Engineer: The target is a YafQ family toxin from a type II toxin-antitoxin system: MAKGSKKNSKGKDAPKRPAELLPRKLDYTSQFARSWERYNKAGRYDLSQIREVCQYLVWRMPLPAQYRDHELAGKPWMGHRELHLDGDFLLVYQRNEEKNLIMLIDIGTHSELFG

The starting design is a 94-residue minibinder: MTKEQELDLKYILASLEFVLVLGVLLSSGKEGKKALKEAEKLYKKAEKLLEKGDVKGIISAIEDVADNSKYNSSKAFLEEVADSFKEMDDEINS

Predicted complex (target, then binder):
Amino acid sequence: MAKGSKKNSKGKDAPKRPAELLPRKLDYTSQFARSWERYNKAGRYDLSQIREVCQYLVWRMPLPAQYRDHELAGKPWMGHRELHLDGDFLLVYQRNEEKNLIMLIDIGTHSELFG
Amino acid sequence: MTKEQELDLKYILASLEFVLVLGVLLSSGKEGKKALKEAEKLYKKAEKLLEKGDVKGIISAIEDVADNSKYNSSKAFLEEVADSFKEMDDEINS
Repeated sequence: MAKGSKKNSKGKDAPKRPAELLPRKLDYTSQFARSWERYNKAGRYDLSQIREVCQYLVWRMPLPAQYRDHELAGKPWMGHRELHLDGDFLLVYQRNEEKNLIMLIDIGTHSELFG
Repeated sequence: MTKEQELDLKYILASLEFVLVLGVLLSSGKEGKKALKEAEKLYKKAEKLLEKGDVKGIISAIEDVADNSKYNSSKAFLEEVADSFKEMDDEINS
């Protein structure tokens, strides 16, 4: 019989992190850094969601459905994924399983990234 | 400390890593480069302290950087990470 204590979590949901996998590393490209600086100065979009997204990715947690995370099609985009931060504002990133690494590639509107 | 606790600490440490990356992205020019150096020093120090199991040392190192931070959002996040280490330290020593 379990005692009702704070430490006695019954596993109401899946664990927040995998039991045996290390957290992913995080890095970014020069293009990401330039785009980030531009959008941060303009102030048009809320960039704080990137912190939340990075937490999910680094901790190996499934992203909430609202981010509409998905793989990009076509050979130039092999290994690249995109998700939606705020409306039309997108993050393009790469999940490199060999290096245990999340690489932030770029942010911007769909037309800027793909137009 | 158990293997599970050690892995938990590594996940908390990983949170510190992306604070550092995002902090650099918020800073540009000379201030950004200085912030990057200080961020890299903090992460490496915390990593070495974790190898020794010195969680209290990690907490102190993070709090020192948070106290000197120019950015309120970085300060607040660093203190959240320090709090997570404090909770783990309490569990390890209980």

Where do they meet?

Analyst: The structures are predicted, and every binding outcome is computed from them rather than measured. The binder's first helix runs from the target's loop at Arg17 to Pro23, past target Trp59, to the target helix bearing Trp36. Binder Phe77, on the fourth helix, rests against target Arg51.

Engineer: True or false: Y11Q would outperform the starting design.

Analyst: False, it is predicted to underperform. Binder Tyr11 lies against the target's loop and Trp59, and hydrogen-bonds to the backbone of target Leu21. Glutamine probably cannot replace that broad ring, though this candidate cannot be reliably placed.

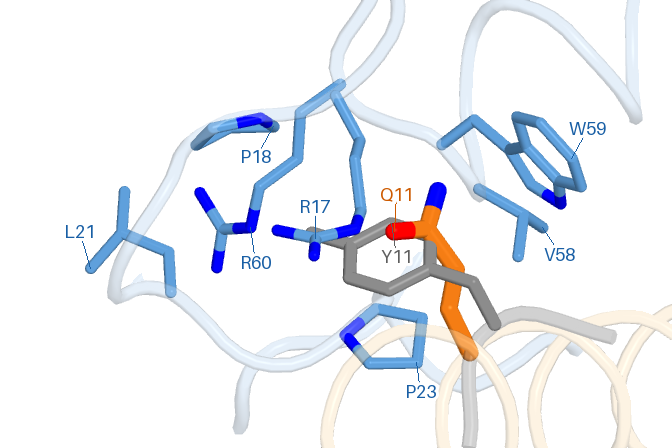
Y11Q overlaid on the earlier pose near target Leu21 and Trp59, with the old side chain gray, the new orange and target residues blue. The close-ups each come from a single predicted structure, whose polar contacts are dashed; a bond that most other predictions lack is treated as absent in the text.

Engineer: Does A14L leave affinity intact?

Analyst: No, predicted affinity drops sharply. Binder Ala14 sits against target Pro23. Leucine may crowd that spot, but there is no dependable pose to check.

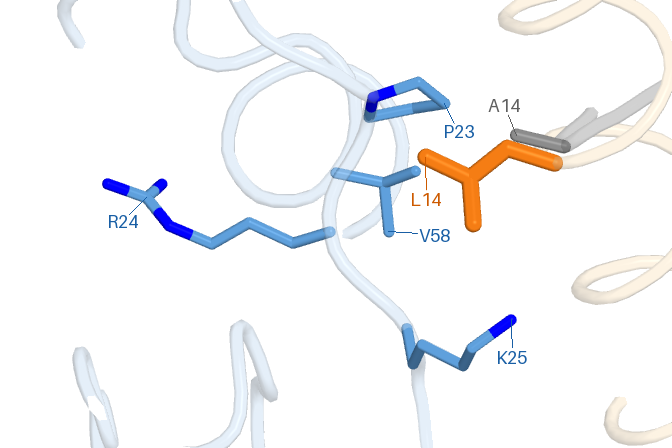
A14L overlaid on the earlier pose beside target Pro23 and Val58.

Engineer: How would L7A with L26I affect the bound state?

Analyst: It is greatly destabilised in the model, and its geometry is uncertain. Binder Leu7 touched target Arg17, Glu20 and Leu22, while binder Leu26 touched target Trp36. Shortening one or rebranching the other could spoil that packing.

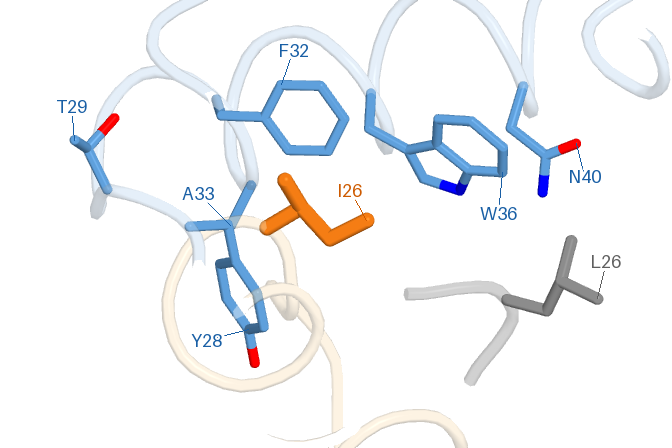
L26I overlaid on the earlier pose near target Trp36 and Asn40.

Engineer: In what direction, if any, would L26N with S73F move binding?

Analyst: Sharply upward, by prediction, making this the working design. Binder Asn26 trades leucine's packing for hydrogen bonds to target Trp36 and Asn40, although binder Leu25 loses its backbone bond to that tryptophan. Phe73, in a binder loop, makes no lasting target contact. The new bonds may explain the gain, but neither mutation appears alone.

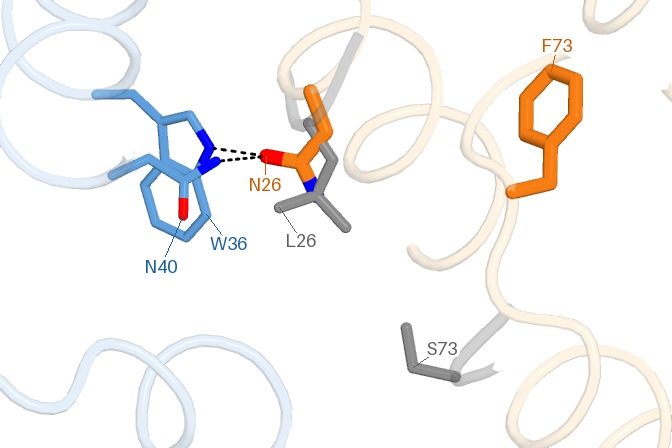
L26N and S73F, with target Trp36 and Asn40.

Engineer: Is L25I with F77S better, worse or the same as that working design?

Analyst: Worse, as modelled. Binder Ile25 keeps leucine's target partners, Tyr28, Phe32, Ala33 and Trp36. Binder Ser77 still touches target Arg51 and adds a hydrogen bond to it. These contacts don't explain the decline.

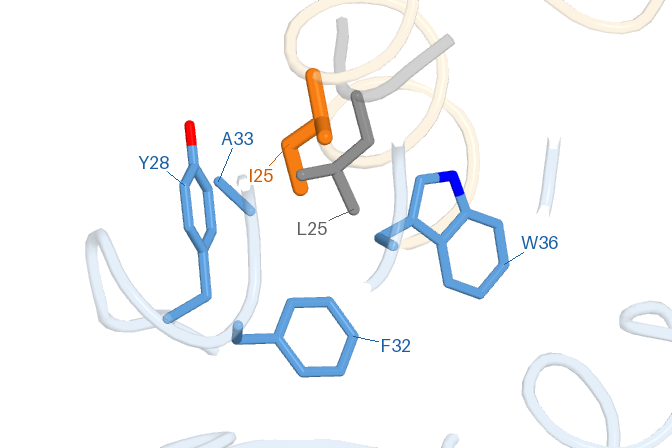
L25I among target Tyr28, Phe32, Ala33 and Trp36.

Engineer: What would you expect from S15I?

Analyst: Expect much weaker binding. Binder Ser15 hydrogen-bonds to target Trp59, whereas isoleucine only leans on target Gln55 and Trp59. Nonpolar bulk seems a poor substitute for the small hydroxyl.

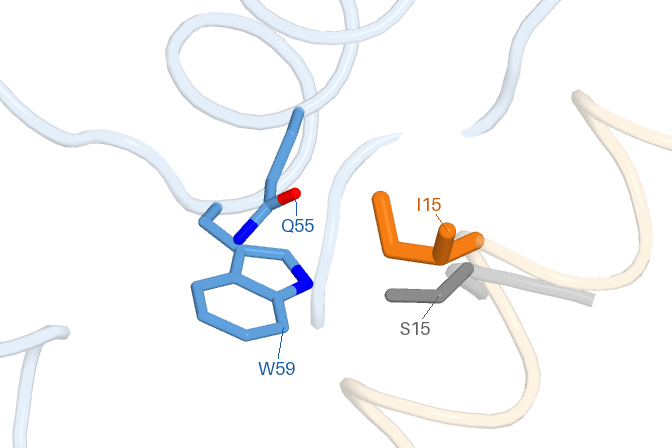
S15I beside target Gln55 and Trp59.

Engineer: True or false: N26D would beat the working design.

Analyst: False, it is predicted to fall short. Binder Asp26 keeps the hydrogen bonds to target Trp36 and Asn40, so contacts alone give no reason. Perhaps a charged group pays more than a neutral amide to shed water here.

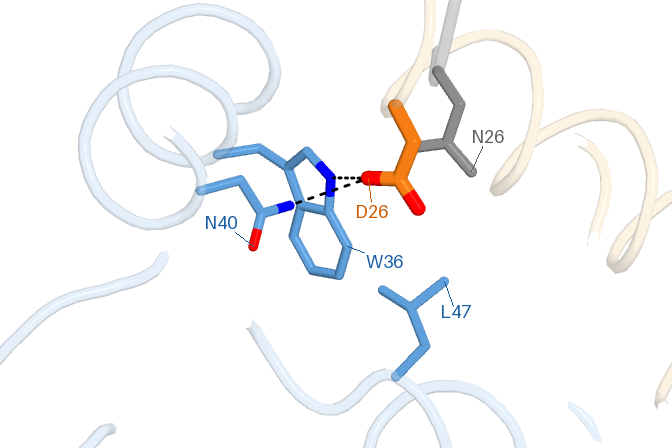
N26D near target Trp36, Asn40 and Leu47.

Engineer: Does affinity hold with S15N and N26Q?

Analyst: No, computed affinity drops. Binder Asn15 keeps the bond to target Trp59 and adds packing, but binder Gln26 only grazes target Trp36 and Asn40. The longer amide may misplace its bonding groups, though either mutation could contribute.

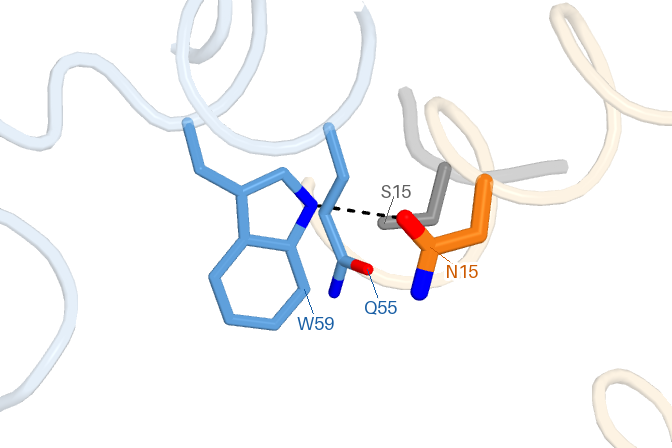
S15N beside target Gln55 and Trp59.

Engineer: What do L7K and L22F do to the bound state?

Analyst: They strongly destabilise it in the prediction. Binder Lys7 gives up some loop packing for a bond to target Ala19's backbone. Binder Phe22 reaches beyond target Trp36 to Ile50, Arg51 and Cys54. Salt bridges from binder Asp8 to target Arg17 and binder Glu80 to target Arg51 disappear, possibly outweighing those additions.

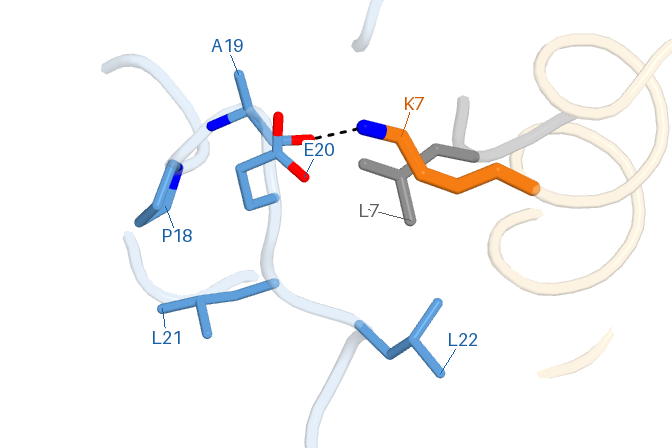
L7K along the target loop from Pro18 to Leu22.

Engineer: Which way, if any, would D8W with V21W move binding?

Analyst: Steeply downward, as computed, with no trustworthy pose. Tryptophan cannot reproduce binder Asp8's salt bridge to target Arg17, and may be too large where binder Val21 meets target Tyr28.

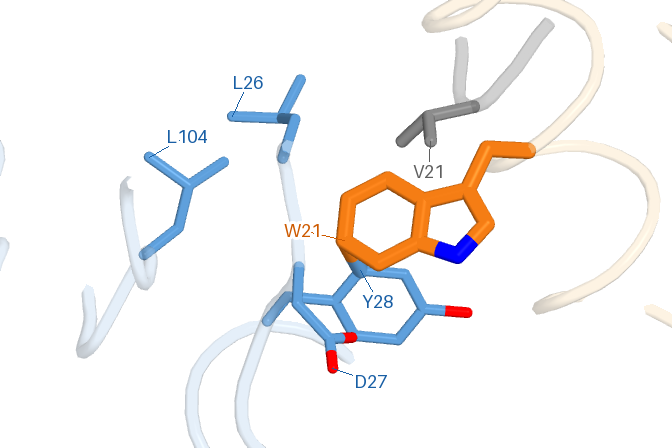
V21W near target Leu26, Tyr28 and Leu104.

Engineer: Is Y11A with A14V better, worse or the same?

Analyst: Far worse, by prediction, and the binder's placement is unresolved. Alanine removes binder Tyr11's ring and hydroxyl from the target loop, while valine adds bulk facing target Pro23. Either could be responsible.

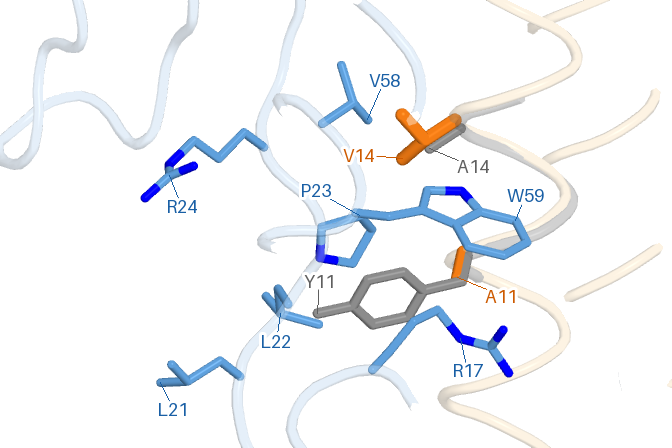
Y11A and A14V overlaid on the earlier pose near target Leu21, Pro23 and Trp59.

Engineer: What should I expect from S28Y?

Analyst: Expect stronger binding, so this becomes the working design. Ser28, in a binder loop, only brushed target Glu37. Tyrosine lies against target Glu37 and Lys41 and hydrogen-bonds to target Asn40, so its reach probably extends the interface. Binder Glu17 also gains a bond to target Leu26's backbone.

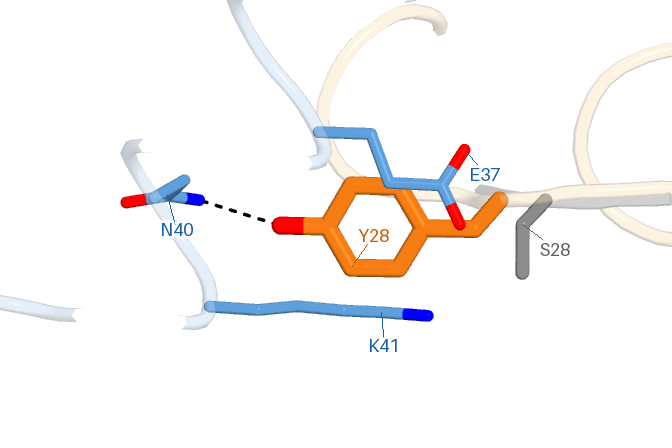
S28Y beside target Glu37, Asn40 and Lys41.

Engineer: True or false: V21F with L25M would outperform that design.

Analyst: False, predicted binding is far weaker. Binder Met25 keeps leucine's partners, but binder Phe21 exchanges target Leu26 for Leu104 while still touching target Tyr28. Binder Glu17 loses its hydrogen bond, suggesting a disturbed fit along the target strand, though the two mutations' effects are inseparable.

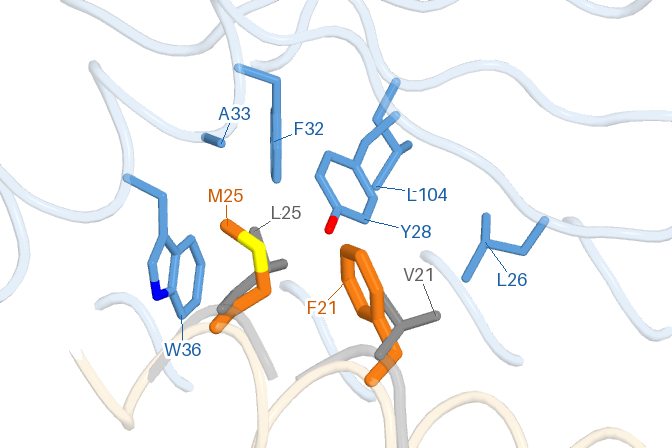
V21F and L25M near target Leu26, Tyr28, Trp36 and Leu104.

Engineer: Do L7H and E17N leave affinity intact?

Analyst: No, modelled affinity falls steeply. Binder Asn17 keeps the bond to target Leu26, and binder His7 bonds to the backbone of target Ala19 and Glu20. However, the pose shifts, and binder Tyr11 loses target Arg17 and Leu21. New hydrogen bonds may not repay disrupting a neighbour.

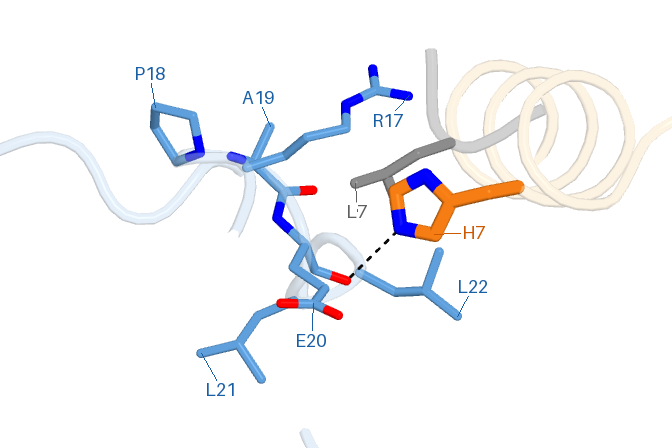
L7H along the target loop from Arg17 to Leu22.

Engineer: How would you characterise the bound state with I12V and N26T?

Analyst: Destabilised, in the model. Binder position 12 hardly reaches target Trp59 either way. Binder Thr26 contacts target Trp36 and Leu47 but lacks asparagine's hydrogen bonds, and binder Glu17's bond goes too. Those losses plausibly account for the pair's decline.

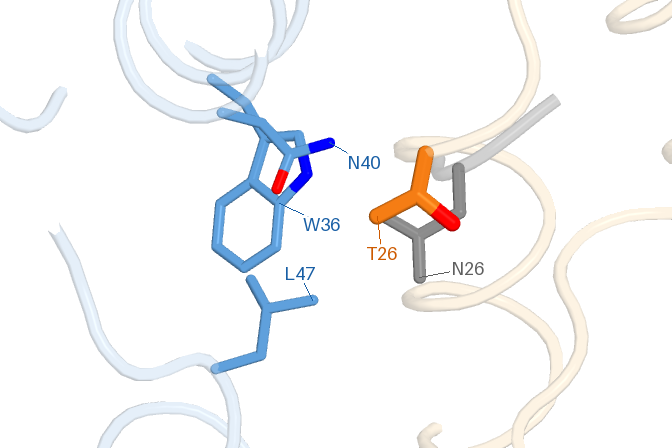
N26T near target Trp36, Asn40 and Leu47.

Engineer: Where would L7Y with L25R take binding?

Analyst: Far downward, by prediction, without a reliable pose. Arginine brings charge to binder Leu25's nonpolar site among target Tyr28, Phe32, Ala33 and Trp36. Tyrosine may also fit the target loop less well than binder Leu7.

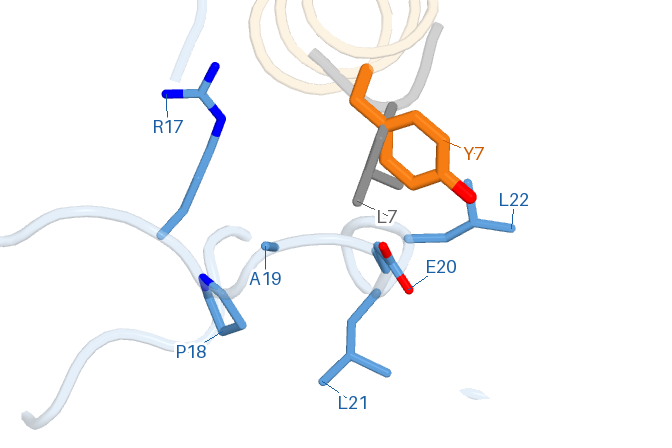
L7Y along the target loop from Arg17 to Leu22.

Engineer: Is F18I with F77D better, worse or the same?

Analyst: Better, as predicted, and this candidate becomes the working design. Binder Ile18 leaves target Arg51 and reaches target Leu26, retaining Cys54, Gln55 and Val58. Binder Asp77 stays against target Arg51 and adds a salt bridge, while binder Ser15 gains a bond to target Gln55. Both repacking and charge pairing could help.

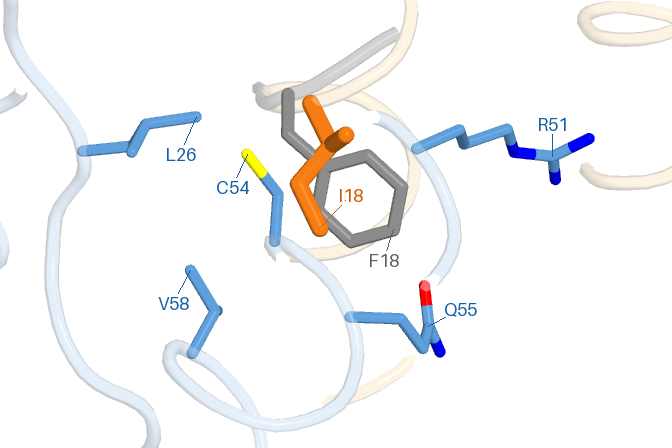
F18I among target Leu26, Arg51, Cys54, Gln55 and Val58.

Engineer: What would you expect from L7K with A14L?

Analyst: Expect much weaker binding. Binder Lys7 bonds to target Ala19's backbone but abandons target Glu20 and Leu22. Binder Leu14 touches target Val58 as well as Pro23, while binder Tyr11 loses packing against target Leu21. The pair probably loosens the fit along the loop.

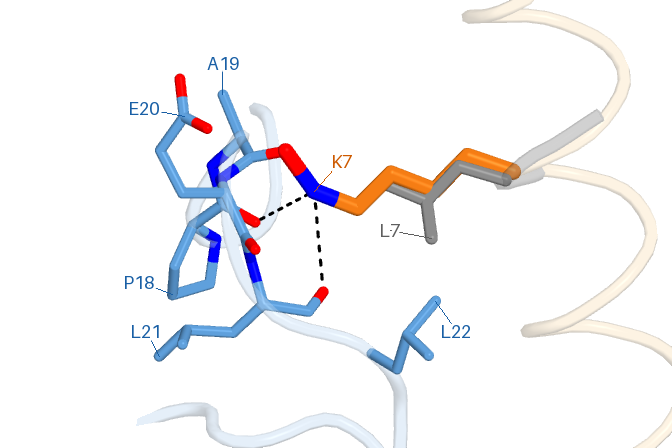
L7K near target Ala19, Glu20 and Leu22.

Engineer: True or false: E4K with K10Q would outperform the working design.

Analyst: False, they roughly tie in the prediction, so neither mutation is kept. Binder position 4 loses its salt bridge to target Lys10. Binder Gln10 keeps target Pro23 and adds target Leu22, and binder Tyr43 bonds to target Lys25. The changes may offset each other.

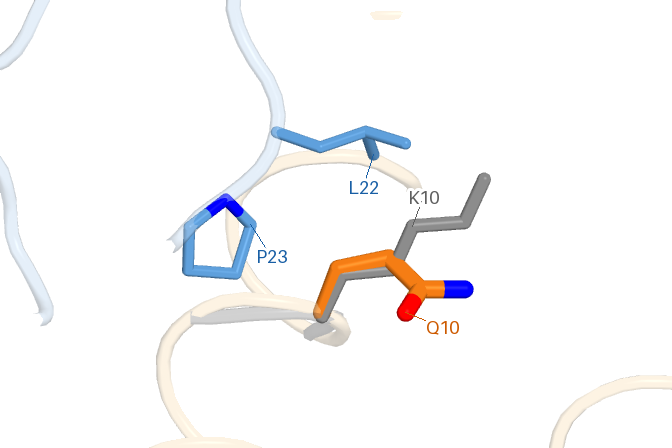
K10Q beside target Leu22 and Pro23.

Engineer: Which candidate ranks highest overall?

Analyst: The one carrying F18I, L26N, S28Y, S73F and F77D, with a confident interface and predicted binding far above the start: MTKEQELDLKYILASLEIVLVLGVLNSYGKEGKKALKEAEKLYKKAEKLLEKGDVKGIISAIEDVADNSKYNFSKADLEEVADSFKEMDDEINS

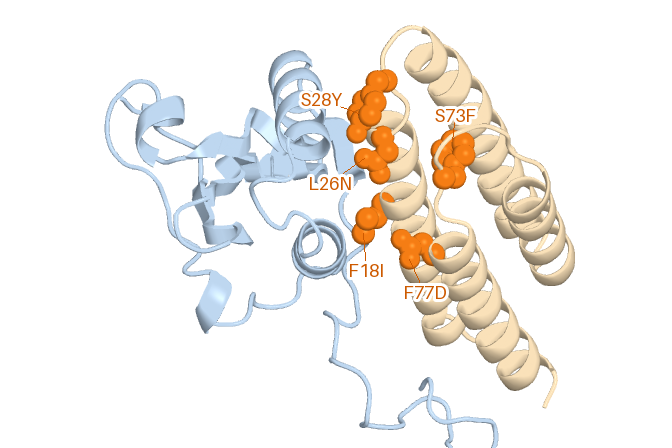
The final complex, target pale blue and binder pale orange, with side chains that differ from the start as orange spheres.

Engineer: What does this target want from a binder?

Analyst: The predictions favor a helix with closely fitted nonpolar side chains. On the binder, that means Leu7, aromatic Tyr11 and small Ala14 against the target loop, then medium-sized Ile18, Val21, Leu22 and Leu25. They also favor specific hydrogen bonds: binder Ser15 to target Trp59, neutral binder Asn26 to target Trp36 and Asn40, and binder Tyr28 to that same Asn40. Acidic binder residues complement the target's arginines, with Asp8 facing Arg17, and Asp77 and Glu80 facing Arg51.

They disfavor removing the binder's ring at 11, enlarging 14, putting isoleucine at 15 or placing an acid at 26. Replacing Leu7, adding aromatic bulk at 21 or 22 and putting charge at 25 also look unfavorable, though that evidence comes only from paired mutations.